# Shaping a minibinder for a bacterial SCP2 domain

The target is an SCP2 domain-containing protein from Myxococcota, and the sequence shown may be just one domain of it.

Target sequence: MSDALPVYWTPGFTDVFIDALSKDPAFQKASRSLEQTIVLRCLDTPRGTDVLVAYQIDRGRVSCAEFAEEPAPSSLRDRPFDKATTLGRSTAPFDFWVKLDKGEVGVIDVITSPDYQLEGSKLKILRYIKAFTRMGDVAKELPKRYA

The binder is a 73-residue minibinder that meets it with two helices.

Starting design: NKDDGGGGYDREELEIMLSYLEKFDDKLDKFVDRLLEKGDDVSESEIKFLFIIMLIVLKQIKKTEESLEEVDN

Backbone model:
């Protein structure tokens, strides 16, 4: 049976998410001047792994530059932040990402949480905050399984 | 004392609120653009404050849009 929903923080979900973002008019508008890489890290998935996804954004188009998964706690946690190539990197545990995706915590709660880490050009990230909040909204709308 | 079920605002009031929120959001975006263009020193606390303000405005825009959908039903 191949019609199961994609699992959150897997390549299957990443493929669906990238396609949805690239077709989303609000995201296209908010990212029309954005040619940057962003990195999202998810710690301690239900599979006992850490996940890193690098998204390349090219003026409304999104592709996956990297998907990596390693047994937790992984060397993905120790990767240096590459500010020469990456606008920003967000890191949080799986349970935190799930709460955000379900709407159990709001975006403002994210920036005040000790579980969330943001690295990068923060003023430039702020300039594109509509694109990044829209990414979260698109992800929320996608059917998925958390485990 | 009785409150109305829609938070006390009709469609016209909600549209006006949304217009002001969107104008304010645009001004915040332009302010950030100016900071980036001039290369001004912006403290970590100022950046955090801007994050909070801009996210509050976006949240209020979304709430106002949802209220407009409810009034239309």

The site is mostly helical. Its hydrophobic residues include target V107, I108, I111, L123, I125, L126 and I129, along with L118 on a strand. Among and around them lie the charged K122, K124, R127, K130, D137 and K140.

All structures and binding outcomes here are computed, and none has been measured. Each variant is built on the running best, initially the starting design, and compared with it. Mutations are always in the binder.

## The hydrophobic face and its charged rim

Problem: Binder V32, on helix 1, packs against target L123, L126 and R127, while L55, on helix 2, meets target V107, I108, I111 and I129. Is the V32A+L55Y variant predicted to bind less well than the starting design?

Solution: Yes, far less well, and no reliable bound structure emerges. Alanine may leave a cavity, and tyrosine may crowd a surface suited to leucine. Either could be responsible.

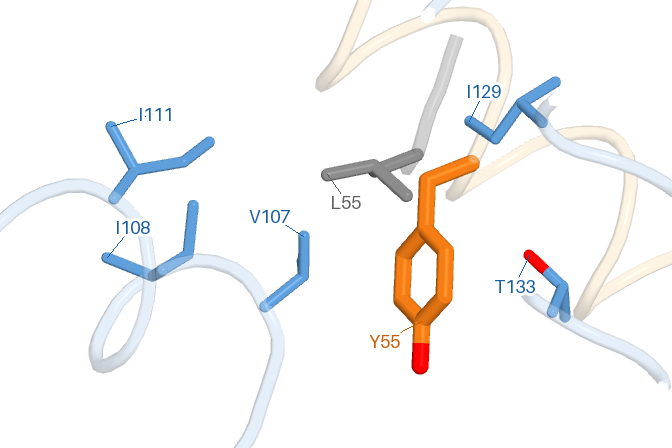
L55Y near target V107, I108, I111 and I129, with the old side chain gray, the new one orange and target residues blue. These views use one predicted model apiece and draw its polar contacts as dashes; the discussion ignores those that don't recur across predictions.

Problem: Binder V42, in a loop, grazes target L123, and K62, on helix 2, forms a salt bridge with target D137. How does V42L+K62Y stack up against the running best on predicted binding?

Solution: Behind it. L42 still only grazes L123, and Y62 finds no lasting partner. Losing the charge pair is the likelier cost.

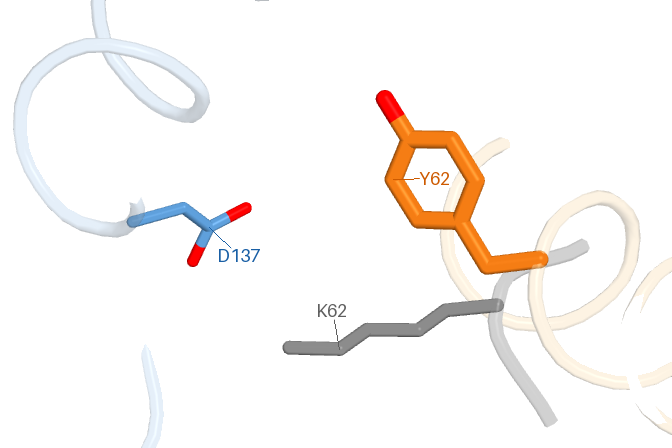
K62Y beside target D137.

Problem: On helix 1, binder D33 forms a salt bridge with target R127. On helix 2, M54 rests against target L126. Does D33E+M54S render the binder less effective in the prediction?

Solution: No, about equally effective, so the starting design stays. The longer E33 keeps the bridge and also lies against R127, while S54 only brushes target L126 and I129. A gain and a loss may cancel, or both may be minor.

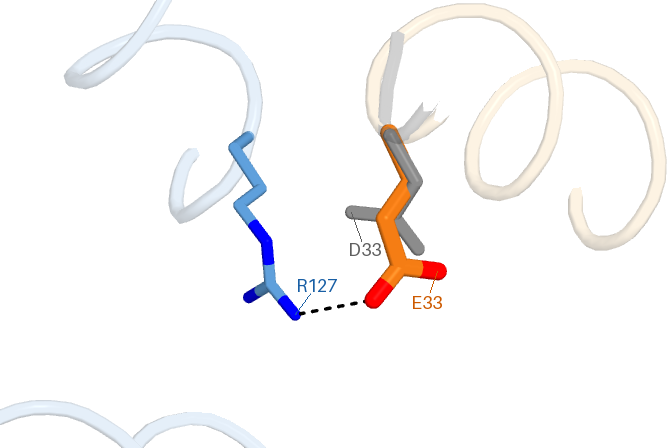
D33E beside target R127.

Problem: Binder V57 and K59, both on helix 2, have no steady contact with the target. Is V57T+K59E expected to bind less well than the running best?

Solution: No, it is predicted to bind better, and it becomes the running best. Neither new residue makes steady contact, although neighboring binder I56 now packs against target I108. The more negative charge may suit this lysine-rich site, but the contacts do not settle the cause.

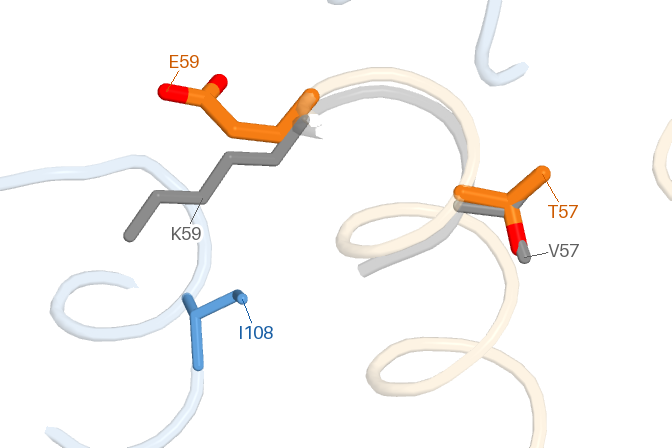
V57T and K59E, shown with target I108.

## Around target R127 and K122

Problem: Binder D33 now packs against target R127 as well as pairing with its charge, and L36, a turn along helix 1, touches target L123 and R127. Where does D33Q+L36Y stand against the running best on computed binding?

Solution: Far behind it. Q33 touches R127 but cannot form a salt bridge. Y36 keeps leucine's partners and adds target K124, yet binder F51 loses target I111 and binder L55 loses target I108. The missing charge, or a bulky ring shifting the binder, could explain the drop.

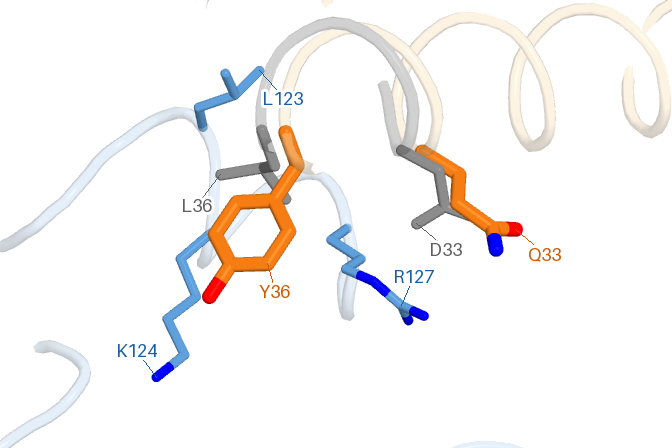
D33Q and L36Y near target L123, K124 and R127.

Problem: Binder V32 sits against target L123, L126 and R127, while I52, on helix 2, just reaches target I108. Does V32E+I52S make the modelled binder less effective?

Solution: Yes, far less effective, with no convincing placement on the target. Burying a carboxylate against leucines is probably costly even with an arginine nearby, though serine also removes hydrophobic surface.

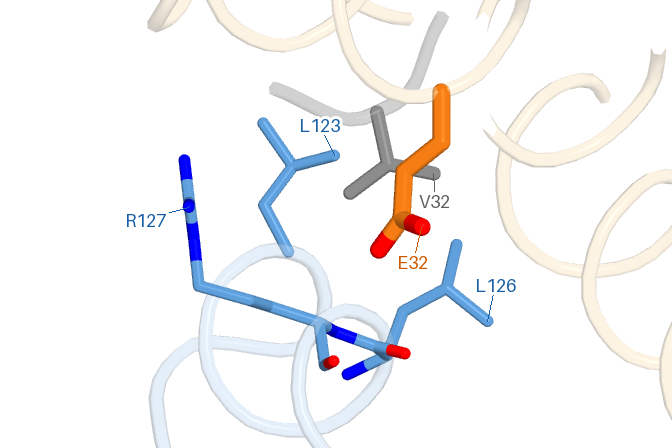
V32E near target L123, L126 and R127.

Problem: On helix 2, binder E44 pairs with target K122, and L55 contacts target V107, I108, I111 and I129. Is E44L+L55F predicted to bind less well than the running best?

Solution: Yes, much less well. L44 makes no steady contact, and F55 retains only V107. Binder F51 also loses target K122 and I125, and binder I56 loses target I108. Together with L55Y, this suggests that a ring fits poorly at 55, though the lost salt bridge may contribute.

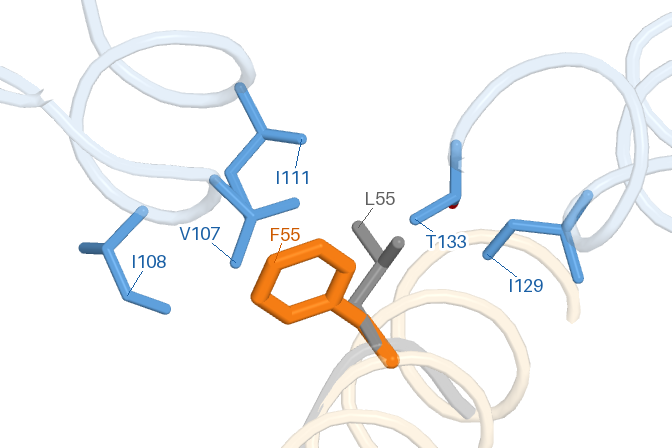
L55F near target V107, I108, I111 and I129.

Problem: Binder D40, in a loop, has no regular target partner, and K48, on helix 2, brushes target T112. How does D40E+K48R stack up on predicted binding?

Solution: Roughly level, and it is not kept. Neither new residue holds a contact, and binder F51 loses target I111. Preserving charge at peripheral positions seems to change little.

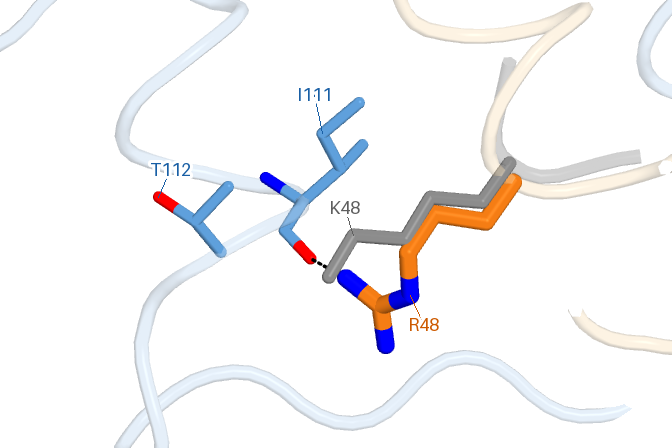
K48R near target I111 and T112.

Problem: Binder E44 bridges to target K122, while I47, further along helix 2, lightly touches target K122 and L126. Does E44W+I47Y render the binder less effective in the model?

Solution: No, about equally effective, so it is set aside. W44 lies against K122, and Y47 reaches target L118, K122, I125 and L126. The binder's loop also engages K122, through a salt bridge from D41 and a backbone hydrogen bond from V42. However, binder F51 loses K122 and I125, and binder L55 loses target I108. The new contacts appear to replace old ones without a net gain.

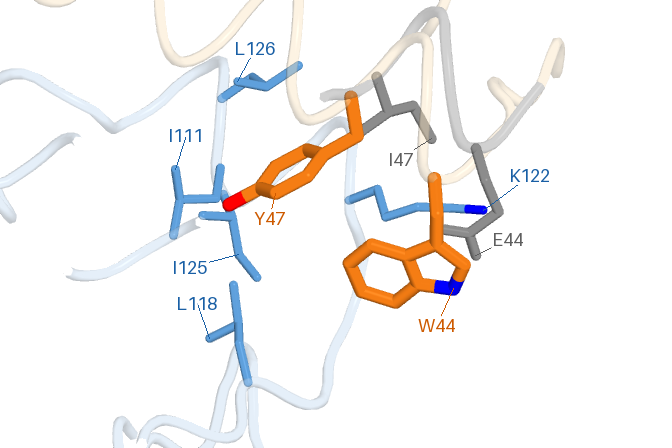
E44W and I47Y near target L118, K122, I125 and L126.

## Target L123 and K130

Problem: Binder V32 nestles against target L123, L126 and R127, and L58, on helix 2, lies along target K130. Is V32M+L58F expected to bind less well than the running best?

Solution: Yes, far less well, and the complex cannot be modelled with confidence. Both replacements are hydrophobic but larger, so crowding at either position is plausible.

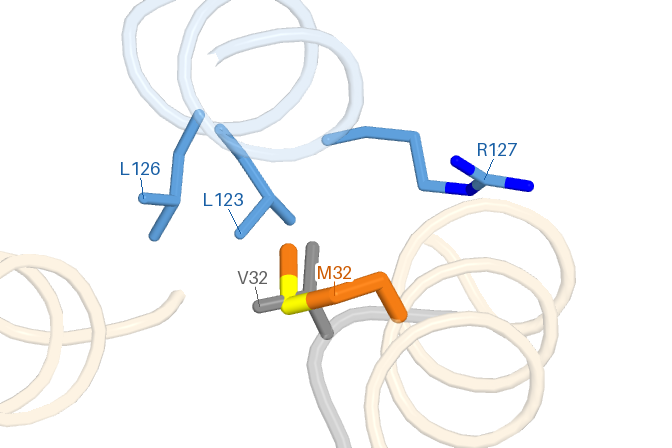
V32M near target L123, L126 and R127.

Problem: Binder D25, on helix 1, forms a salt bridge with target K130, and E44 forms one with target K122. How does D25N+E44I compare with the running best on predicted binding?

Solution: Far behind it. N25 hardly reaches K130, I44 has no stable partner, and binder D29 loses its own bridge to K130. Unlike E44W+I47Y, this variant gains little in return, only packing of binder I47 against K122, which may explain the difference.

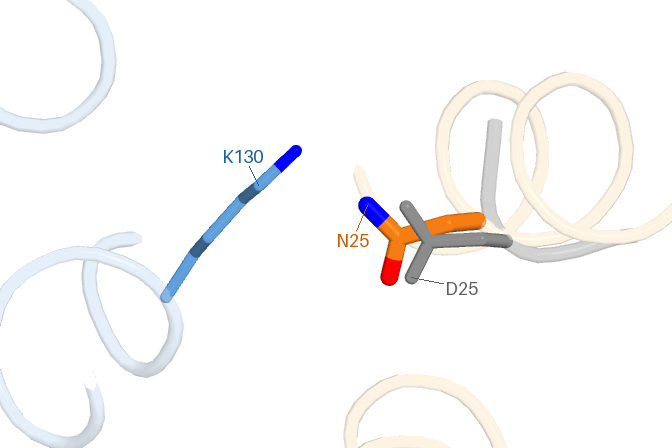
D25N beside target K130.

Problem: Binder D25 pairs with target K130, and L36 covers target L123 and R127. Does D25R+L36K leave the binder less effective, as computed?

Solution: Yes, far less effective, with no dependable binding mode. Both mutations bring positive charge to a positive surface, so repulsion is a likely cause.

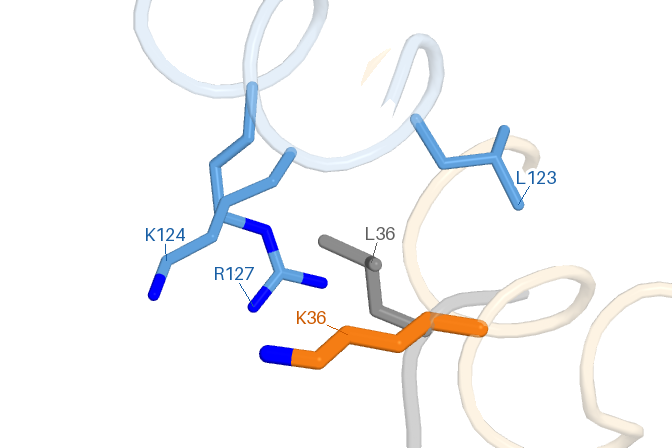
L36K near target L123, K124 and R127.

Problem: D25Y+L36S alters the same binder positions, the aspartate facing target K130 and the leucine on target L123 and R127. Is it predicted to bind less well than the running best?

Solution: Yes, less well. Y25 packs against K130 without a charge pair, binder D29 again loses its bridge, and S36 only skims leucine's partners. The setback is milder than with D25R+L36K, consistent with neutral residues avoiding repulsion while still giving up useful contacts.

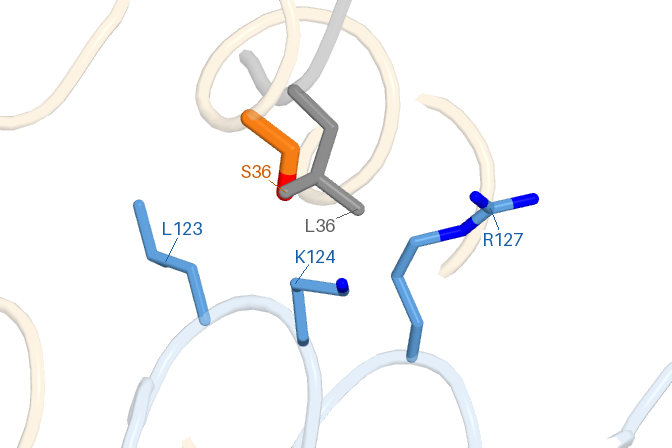
L36S near target L123, K124 and R127.

## The middle of helix 2

Problem: Binder F51 spans target I111, L118, K122, I125, L126 and I129, while I52 grazes target I108. How does F51Y+I52V stack up on modelled binding?

Solution: Behind the running best. Y51 hydrogen-bonds to the backbone of K122 and L126 but loses L118 and I125, and V52 just brushes I111. The new hydrogen bonds may not repay the cost of burying a hydroxyl and loosening the packing.

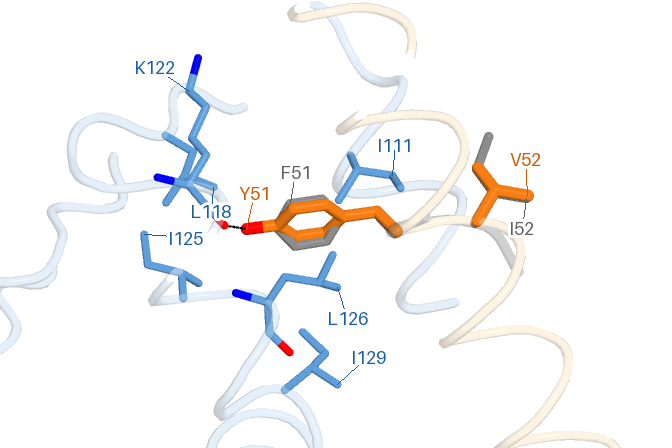
F51Y and I52V near target I111, L118, K122, I125, L126 and I129.

Problem: Binder L50 rests on target L126, and L58 on target K130. Does L50H+L58F render the binder less effective in the prediction?

Solution: Yes, far less effective, and its position on the target becomes uncertain. Both variants containing L58F end this way, which casts suspicion on the ring, but a polar histidine against L126 could also hurt.

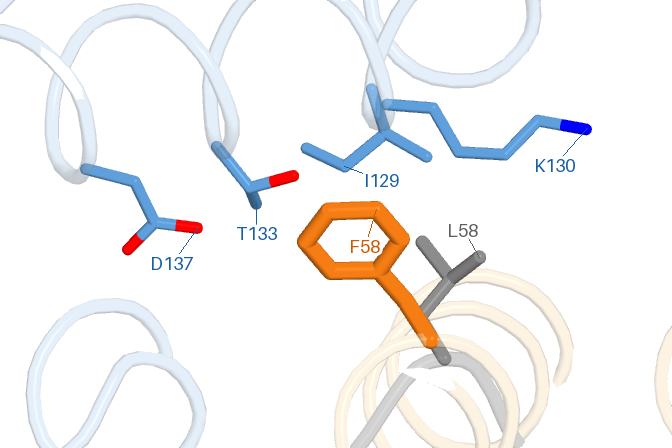
L58F near target I129, K130, T133 and D137.

Problem: Binder I56 packs against target I108, and L58 against target K130. Is I56M+L58A expected to bind less well than the running best?

Solution: Yes, less well. M56 keeps I108, whereas A58 loses hold of the target. Position 58 seems to suit a medium-sized side chain, with alanine too short and phenylalanine perhaps too bulky.

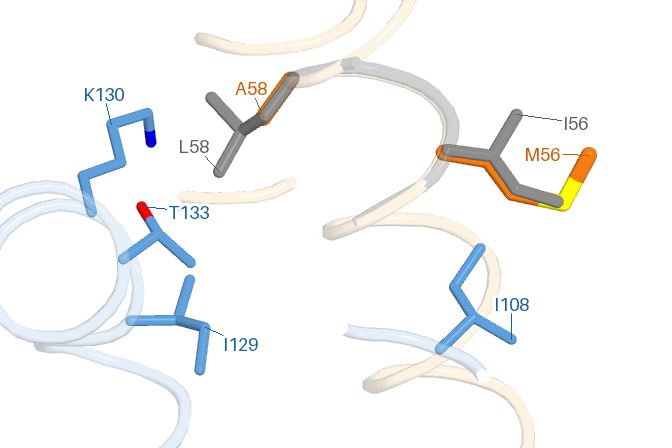
I56M and L58A near target I108, I129, K130 and T133.

## Helix 1 opposite target R127

Problem: On helix 1, binder I16 has no steady target contact, and D29 pairs with target K130. Where does I16T+D29E stand on predicted binding?

Solution: Roughly level with the running best, which stays. T16 remains out of contact, while E29 switches to target R127, packing against it and forming a salt bridge. One basic partner apparently substitutes for another.

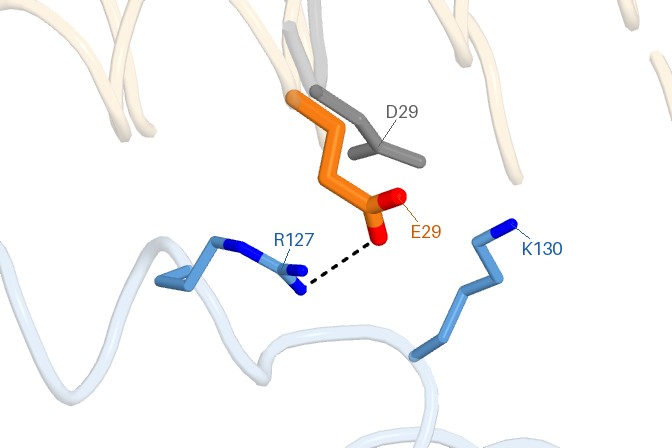
D29E near target R127 and K130.

Problem: Binder V32 contacts target L123, L126 and R127, and loop residue V42 skims L123. Does V32F+V42S make the modelled binder less effective?

Solution: Yes, far less effective, with no trustworthy bound arrangement. Smaller, larger and charged replacements for V32 have all shared this result. That suggests a snug fit for valine, although each came with a second mutation.

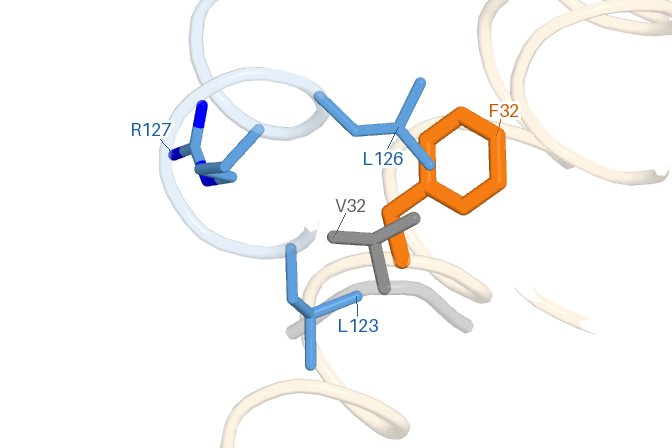
V32F near target L123, L126 and R127.

Problem: Binder D33 packs against and bridges to target R127, and I56, on helix 2, touches target I108. Is D33E+I56T predicted to bind less well than the running best?

Solution: No, it is predicted to bind better, and it becomes the running best. E33 keeps both interactions, while T56 only grazes target V107 and I108. Binder I47 gains packing against target K122 and L123, and binder K48 against target I111, though binder L55 loses I108. The binder may be seated a little differently. D33E brought no gain alongside M54S, and neither mutation here is tested alone, so the credit stays with the pair.

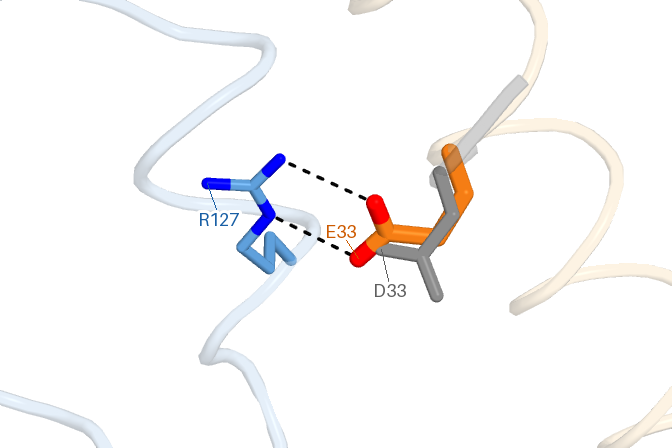
D33E beside target R127.

## The whole interface

The best design overall carries D33E+I56T+V57T+K59E. It is predicted to bind far better than the starting design, with a confidently modelled interface.

Final design: NKDDGGGGYDREELEIMLSYLEKFDDKLDKFVERLLEKGDDVSESEIKFLFIIMLTTLEQIKKTEESLEEVDN

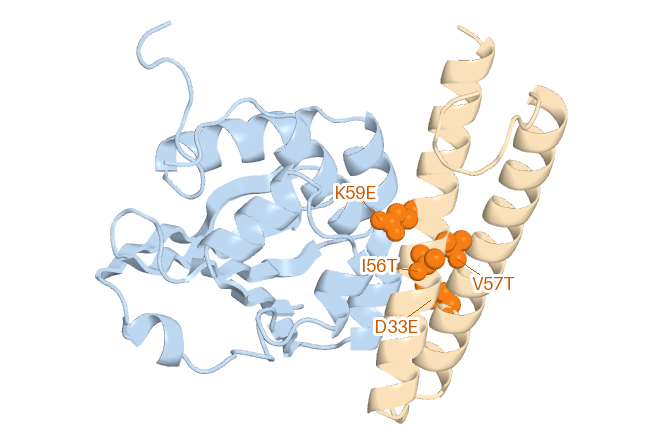
The final complex, with the target pale blue, the binder pale orange and side chains that differ from the start as orange spheres.

The predictions favor a closely fitted hydrophobic core, though paired mutations make each positional preference an inference. Binder F51 spreads across target I111, L118, I125, L126 and I129, and L55 covers target V107, I111 and I129. Valine suits binder position 32 against target L126 and R127, and leucine suits 36 and 58. Binder L35, I47, L50, I52 and M54 complete the packing.

Around that core, the predictions favor complementary charge: acids at binder 25 and 29 for target K130, an acid at 33 for target R127, and lysine at 62 for target D137. The modelled gains come with the core residues intact, through a longer acid at 33 and polar or acidic residues at 56, 57 and 59.

The predictions argue against replacing V32, placing rings at 36, 55 or 58, and adding a hydroxyl to F51. They also disfavor shrinking L36 or L58, removing salt bridges without compensating contacts, and pointing positive side chains at target R127 and K130.